# Side-chain swaps in a minibinder against adenylate kinase isoenzyme 6

A tyrosine set in an acidic loop marks one edge of this site on the target, adenylate kinase isoenzyme 6 from Boreoeutheria. The site also includes a glycine-containing loop and helices bearing arginines and aliphatic side chains.

Target sequence: LLVNILLTGTPGVGRITLGKELASISGLKYIDVEEQLFDGYDEEYDCPVLDEDRVVHELDNQMREGGVIVDYHGFGFLPKGWFHIVFVLRTDTNVLCERLETRGYNEKTLTDNIQCEIIQVLYEEATTSHKEEIVHQLPRSIPEELENNVDHIGWKWIEQWIKYHNS

Starting 82-residue minibinder: MILKEKKLKTGNIVQVLSIEKLSKDSRLITARIKYKNGNYSFLLYYLEKDEKGKWRVKPIYAPKSKKEHYEIIDFVKEVADL

Structure prediction before any mutation:
């Protein structure tokens, strides 16, 4: 039985970097749902668009085989039984700050409060959607924390799952 | 808590969690989708009035489901003045 992992959290390059590095160490396949499985582009709102039923259909065979890390921030349409481990990552605020700053928000306190609210909501929804014991919150992914997240936190939980199901 | 909610044509429920008035002409709205399977997805929208006084919606953090995208945007516009 190969492990399936949901990697979620606020958008940012730290989540993608962590996901690819964790996949490299673990031998799991990394899948970025938004980048690899989008169904079109909405020019009015400048964003990719997903057909959630198509995403589920296209991933179903791989999820049955196991051995994947699925990276997506809006995980609610994904079937609950797909995942054995869920990581909720707090990403670097730079991406969110840039999006808010282009809209005229330069208050760091406001940006930090919004990010804290997003992370708390995502964690609460992950523990509502999945058993609390498989949901783990990972610390902020700045460069020096990436190795710690991969080596000491992310890999630790994967290794424990593998040992439990292979002992 | 939930300020407003709407059942979407998909059967999912969009629930508005907060409406922050940033100025007379701008709002920051947090919401979530409650899926029929019991899962949730978080939504964050920025709204700004254009020169004609109409709300324009800019999704900041949201899954963009082609089945629900526009229905949710219309609902977010309806609640912007609450």
């Amino acid at each position: 039985l190969l492990v399936n992992i949901l990697l979620t959290g606020t958008p940012g390059v730290g989540r993608i970097t962590l996901g690819k590095e964790l996949a490299s160490i673990s031998g799991l396949k990394y899948i970025d749902v938004e980048e690899q499985l989008f169904d079109g582009y909405d020019e009015e709102y400048d964003c990719p668009v997903l057909d959630e039923d198509r995403v589920v259909h296209e991933l179903d065979n791989q999820m049955r085989e196991g051995g994947v890390i699925v990276d997506y921030h809006g995980f609610g349409f994904l079937p609950k039984g797909w995942f054995h481990i869920v990581f909720v990552l707090r990403t670097d605020t730079n991406v969110l700050c840039e999006r808010l700053e282009t809209r005229g928000y330069n208050e760091k306190t406001l940006t930090d409060n919004i990010q804290c609210e997003i992370i708390q909501v995502l964690y609460e929804e992950a523990t509502t959607s999945h058993k609390e014991e498989i949901v783990h919150q990972l610390p902020r992914s700045i460069p020096e924390e990436l190795e710690n997240n991969v080596d000491h936190i992310g890999w630790k939980w994967i290794e424990q799952w593998i040992k439990y199901h292979n002992s | 808590m939930i300020l407003k909610e709407k059942k979407l044509k998909t059967g999912n429920i969009v629930q508005v969690l907060s409406i922050e008035k940033l100025s007379k002409d701008s709002r920051l709205i947090t919401a979530r989708i409650k899926y029929k399977n019991g899962n949730y997805s978080f939504l964050l929208y920025y709204l700004e009035k254009d020169e004609k006084g109409k709300w324009r919606v800019k999704p900041i953090y949201a899954p963009k489901s082609k089945k629900e995208h526009y229905e949710i945007i219309d609902f977010v516009k309806e609640v912007a003045d609450l």

All structures and outcomes are computed rather than measured, so each statement about binding is a prediction from a modeled interface. Every mutant is built from the running best binder and compared with it.

## The central sheet and adjoining loops

The first mutant swaps tyrosine 35 to tryptophan. The tyrosine hydrogen-bonds to target Glu52 and rests against Gly76 and Phe77. The calculation is indifferent, and the swap is not kept. Tryptophan covers the same residues without the hydrogen bond, suggesting that this bond is dispensable.

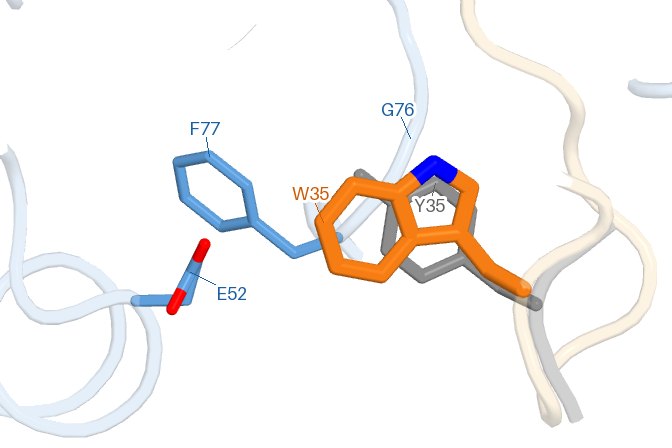
Tyrosine 35 to tryptophan, with the old side chain gray, the new one orange, and target Glu52, Gly76 and Phe77 blue. Dashes in these pictures mark polar contacts in a single prediction; the text follows the consensus of the predictions, so the two can differ.

The next mutant combines serine 26 to glutamate, leucine 28 to phenylalanine, tyrosine 40 to phenylalanine and leucine 44 to methionine. Both leucines touch target Ile114, the tyrosine meets Glu125, and the serine has no steady partner. The set is computed to be unfavorable. No reliable bound arrangement emerges, leaving the cause unresolved.

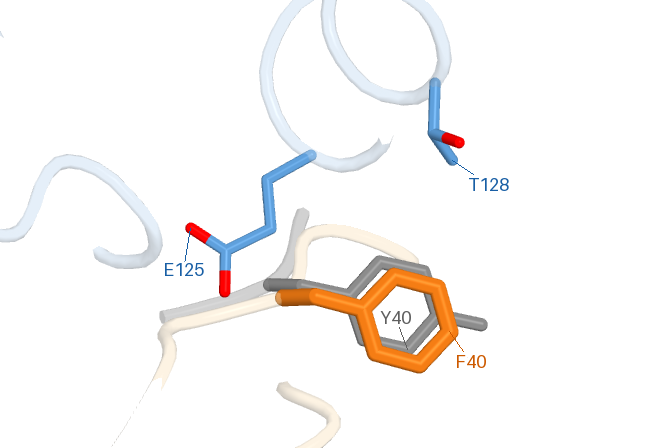
Tyrosine 40 to phenylalanine, beside target Glu125 and Thr128.

Leucine 22 to isoleucine, asparagine 39 to threonine, lysine 66 to glycine and isoleucine 73 to phenylalanine come together. On the target, the original residues respectively contact Tyr105, the Gly76 loop, the Asp39 region and Tyr45. This mutant is strongly disfavored by the calculation. Its placement is uncertain, and no single swap can be blamed.

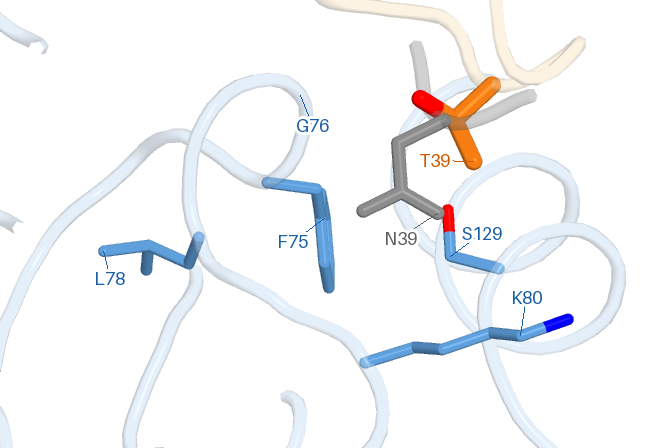
Asparagine 39 to threonine, near target Gly76, Leu78 and Lys80.

Another mutant changes tyrosine 35 to phenylalanine, isoleucine 60 to valine, tyrosine 61 to lysine and lysine 66 to leucine. Binder Ile60 bonds through its backbone to target Arg99, while binder Tyr61 lies against target Pro11, His73 and Ile118. The combination is expected to reduce affinity. The model finds no dependable complex; a charge in the partly nonpolar surroundings of position 61 is one possible cause.

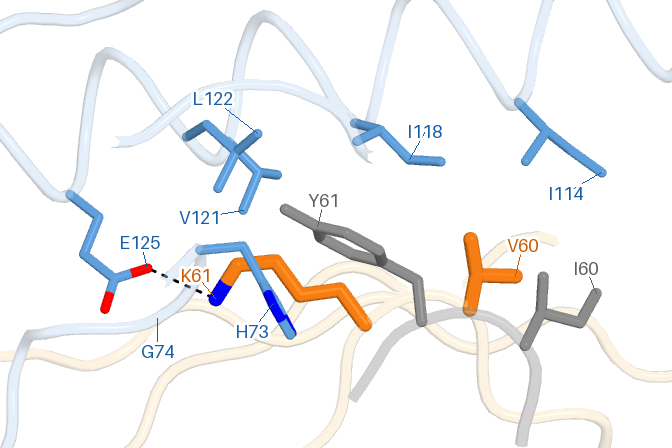
Tyrosine 61 to lysine and isoleucine 60 to valine, with target His73, Ile114 and Ile118.

Lysine 66 to glutamate reverses the charge of a loop residue that forms a salt bridge with target Asp39 and a backbone hydrogen bond with Leu50. Predicted affinity is essentially unchanged, and the starting design remains the running best. Glutamate sits near the like charges of target Asp39 and Asp51 but retains the backbone bond, which may matter more than the salt bridge.

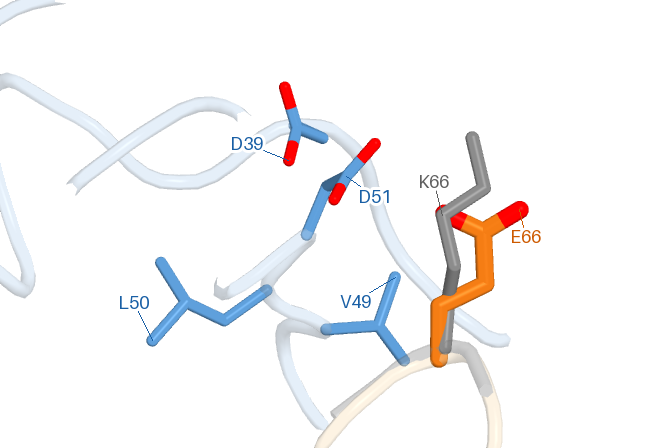
Lysine 66 to glutamate, with target Asp39, Val49, Leu50 and Asp51.

## The target helices and the Gly76 loop

Isoleucine 60 to phenylalanine alters a loop residue whose only steady contact is its backbone bond to target Arg99. The swap is favored by the calculation and joins the running best. The ring lies against target Arg99, Leu100 and Arg103, probably burying surface on the leucine and the long arginine side chains that isoleucine cannot reach.

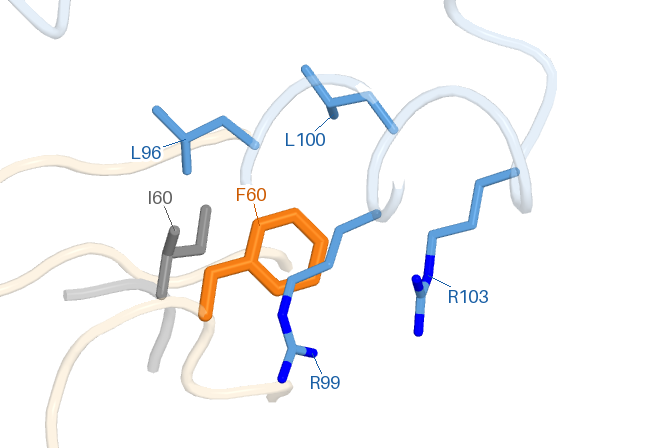
Isoleucine 60 to phenylalanine, among target Leu96, Arg99, Leu100 and Arg103.

Phenylalanine 42 to tyrosine adds a hydroxyl to a fourth-strand ring that touches target Ile118. The change is computed to be unfavorable. The binder shifts, and the ring now meets target Val121, Glu124 and Glu125. A polar group seems poorly suited to the original hydrophobic seat.

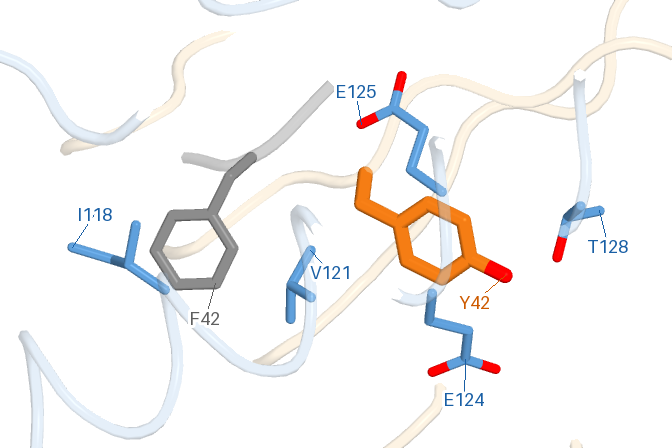
Phenylalanine 42 to tyrosine, with target Ile118, Val121, Glu124 and Glu125.

Lysine 58 to histidine replaces a positive fifth-strand residue lying close to target Arg103. It is expected to enhance affinity and is carried forward. Histidine settles against the arginine and, being mostly neutral, likely relieves repulsion while preserving contact.

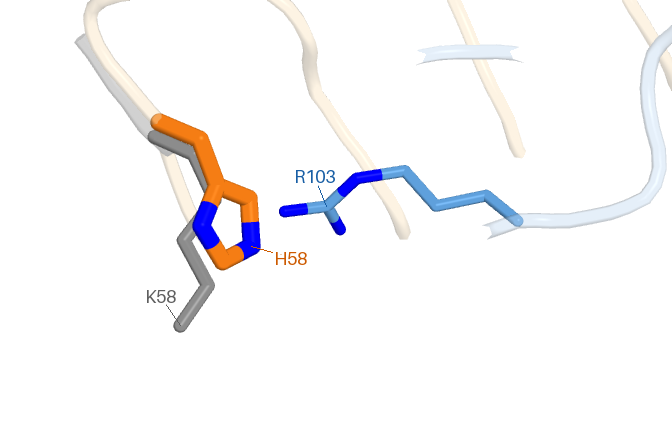
Lysine 58 to histidine, beside target Arg103.

The following mutant joins leucine 17 to isoleucine, tyrosine 40 to tryptophan, phenylalanine 42 to valine and histidine 69 to asparagine. On the target, the leucine grazes Glu117, the tyrosine bonds through its backbone to Gly76 and Glu125, the phenylalanine covers the Ile118 helix, and the histidine bonds to Asp42. The calculation disfavors the set. Valine touches target Val121 and Leu122 but misses Ile114 and Ile118, tryptophan lacks the backbone bonds, and asparagine finds no lasting partner. Any of these losses could contribute.

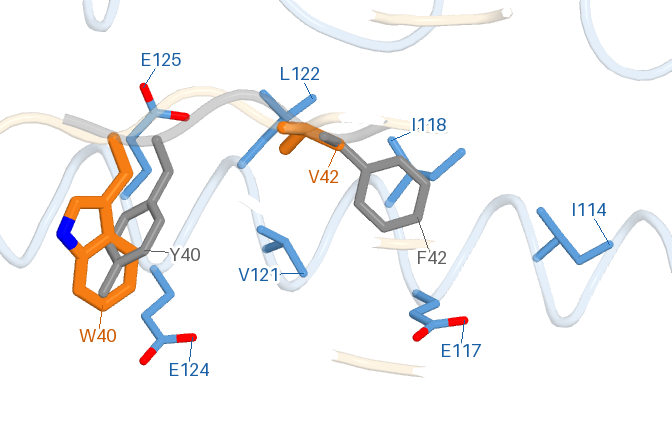
Tyrosine 40 to tryptophan and phenylalanine 42 to valine, with target Ile114, Ile118, Val121 and Glu125.

Asparagine 39 to glutamate replaces an amide that hydrogen-bonds to the target backbone at Gly76 and Leu78. Affinity is expected to fall sharply. The binder cannot be placed with confidence. Glutamate cannot donate hydrogen bonds as asparagine does, so this loop plausibly needs the small amide, a reading consistent with the earlier threonine-containing mutant.

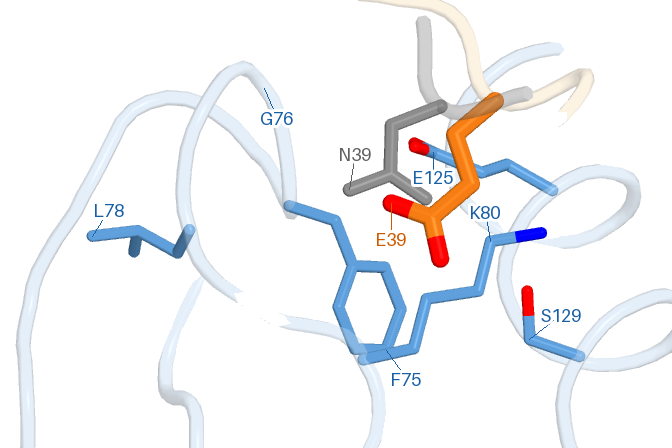
Asparagine 39 to glutamate, overlaid on the earlier design's pose, with target Gly76, Leu78 and Lys80.

Leucine 28 to lysine puts a charge on the third strand, where leucine touches target Leu110 and Ile114. The result is computed to be highly unfavorable. Lysine forms a salt bridge with target Glu117, while binder Leu22 and Ser26 lose target Tyr105. The ion pair apparently cannot repay the lost hydrophobic packing.

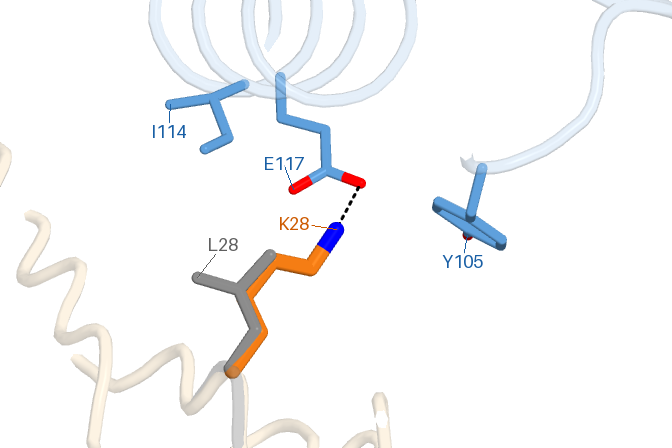
Leucine 28 to lysine, with the old binder overlaid on the new pose beside target Tyr105, Ile114 and Glu117.

Asparagine 37 to tyrosine is paired with phenylalanine 42 to lysine. The asparagine backbone bonds to target Lys80, and the phenylalanine covers Ile114, Glu117, Ile118 and Val121. The calculation heavily disfavors the pair and yields no trustworthy complex. Loss of the nonpolar ring would fit the other mutants at position 42, although its effect is not isolated here.

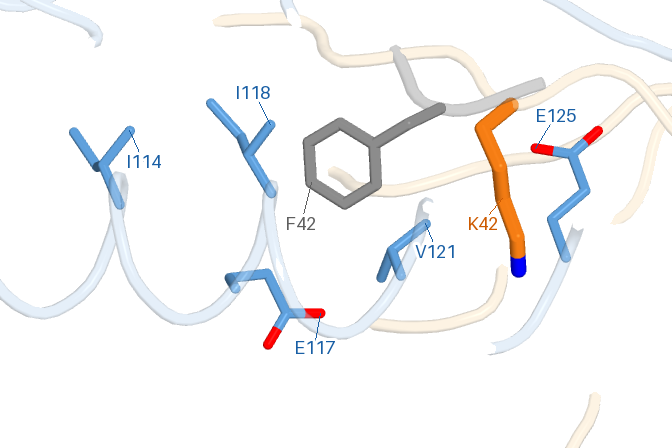
Phenylalanine 42 to lysine, with target Ile114, Glu117, Ile118 and Val121.

## The acidic strands and the Pro11 loop

The next set comprises serine 41 to glutamine, proline 59 to valine, lysine 64 to glutamine and histidine 69 to arginine. On the target, the serine brushes Gly76, the proline touches Tyr45, the lysine meets Cys47, Val49 and Leu50, and the histidine bonds to Asp42. The mutant is computed to be favorable and becomes the running best. Binder Val59 and Gln64 add backbone hydrogen bonds to target Tyr45 and Pro48, respectively, and binder Arg69 forms a salt bridge with target Asp42. Valine supplies a backbone NH that proline lacks, which may improve strand pairing, but the credit belongs to the group.

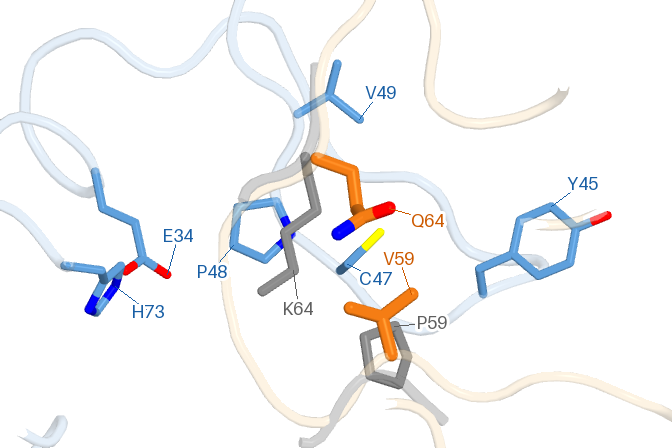
Lysine 64 to glutamine and proline 59 to valine, with target Tyr45, Cys47, Pro48 and Val49.

Lysine 66 to arginine revisits the partner of target Asp39 and Leu50. The swap is computed to be about neutral, so lysine stays. Arginine keeps the backbone bond and adds a salt bridge to target Asp51. As with glutamate, charge here seems to matter little, perhaps because water screens it.

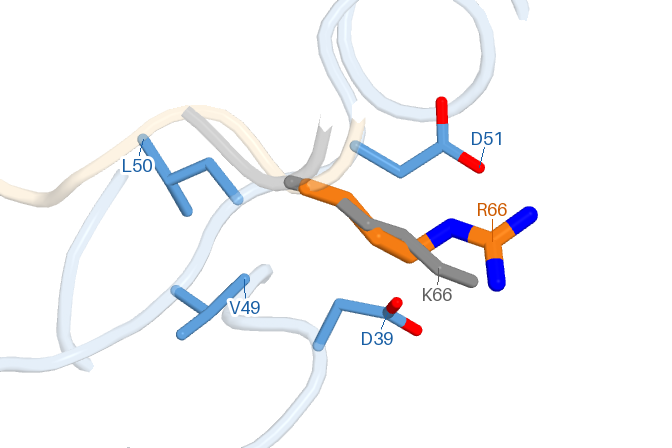
Lysine 66 to arginine, with target Asp39, Val49, Leu50 and Asp51.

In the binder helix, arginine 69 to aspartate accompanies lysine 77 to arginine. The original arginine pairs with target Asp42 and touches Val49, while the lysine only skims Tyr45. These swaps are expected to reduce affinity greatly. Aspartate has no stable contact, and position 77 remains peripheral. A lost salt bridge and repulsion from the acidic surface are the likeliest explanation.

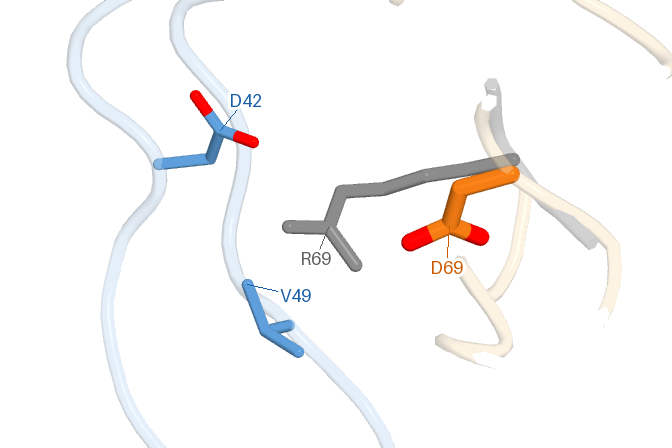
Arginine 69 to aspartate, near target Asp42 and Val49.

Tyrosine 61 to leucine comes with isoleucine 73 to valine. The tyrosine bonds to the target backbone at Gly9 and His73 and touches Pro11 and Ile118; the isoleucine rests on target Tyr45. The pair is favored by the calculation and is kept. Leucine retains target Pro11 and Ile118 without the hydrogen bonds, valine retains Tyr45, and binder Leu17, Leu28 and Arg32 gain contacts along the target helix. Smaller side chains may let the sheet seat more closely, though neither swap is tested alone.

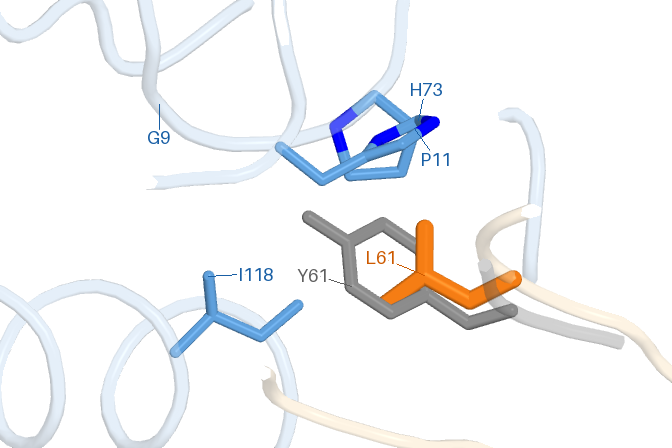
Tyrosine 61 to leucine, with target Gly9, Pro11, His73 and Ile118.

## The whole interface

This last mutant is the overall best, strongly favored by the calculation over the start and modeled with a confident interface. It carries Gln41, His58, Val59, Phe60, Leu61, Gln64, Arg69 and Val73.

Final sequence: MILKEKKLKTGNIVQVLSIEKLSKDSRLITARIKYKNGNYQFLLYYLEKDEKGKWRVHVFLAPQSKKERYEIVDFVKEVADL

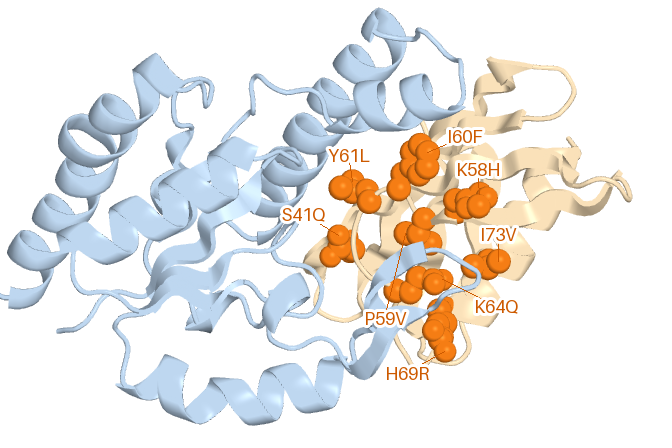
The final complex, with the target pale blue, the binder pale orange, and side chains that differ from the start as orange spheres.

The predictions favor a hydrophobic center: binder Leu28 and Phe42 against the target helix bearing Ile114 and Ile118, and binder Phe60 against target Arg99, Leu100 and Arg103. They also favor asparagine at binder position 39 for the target's Gly76 loop, and histidine over lysine at position 58. Evidence from combined swaps supports leucine at 61, backbone pairing through 59 and 64, and arginine at 69 facing target Asp42. Binder position 35 accepts tryptophan, and 66 tolerates either charge. The calculations argue against polar or charged side chains at 42, lysine at 28, and acidic residues at 39 and probably 69.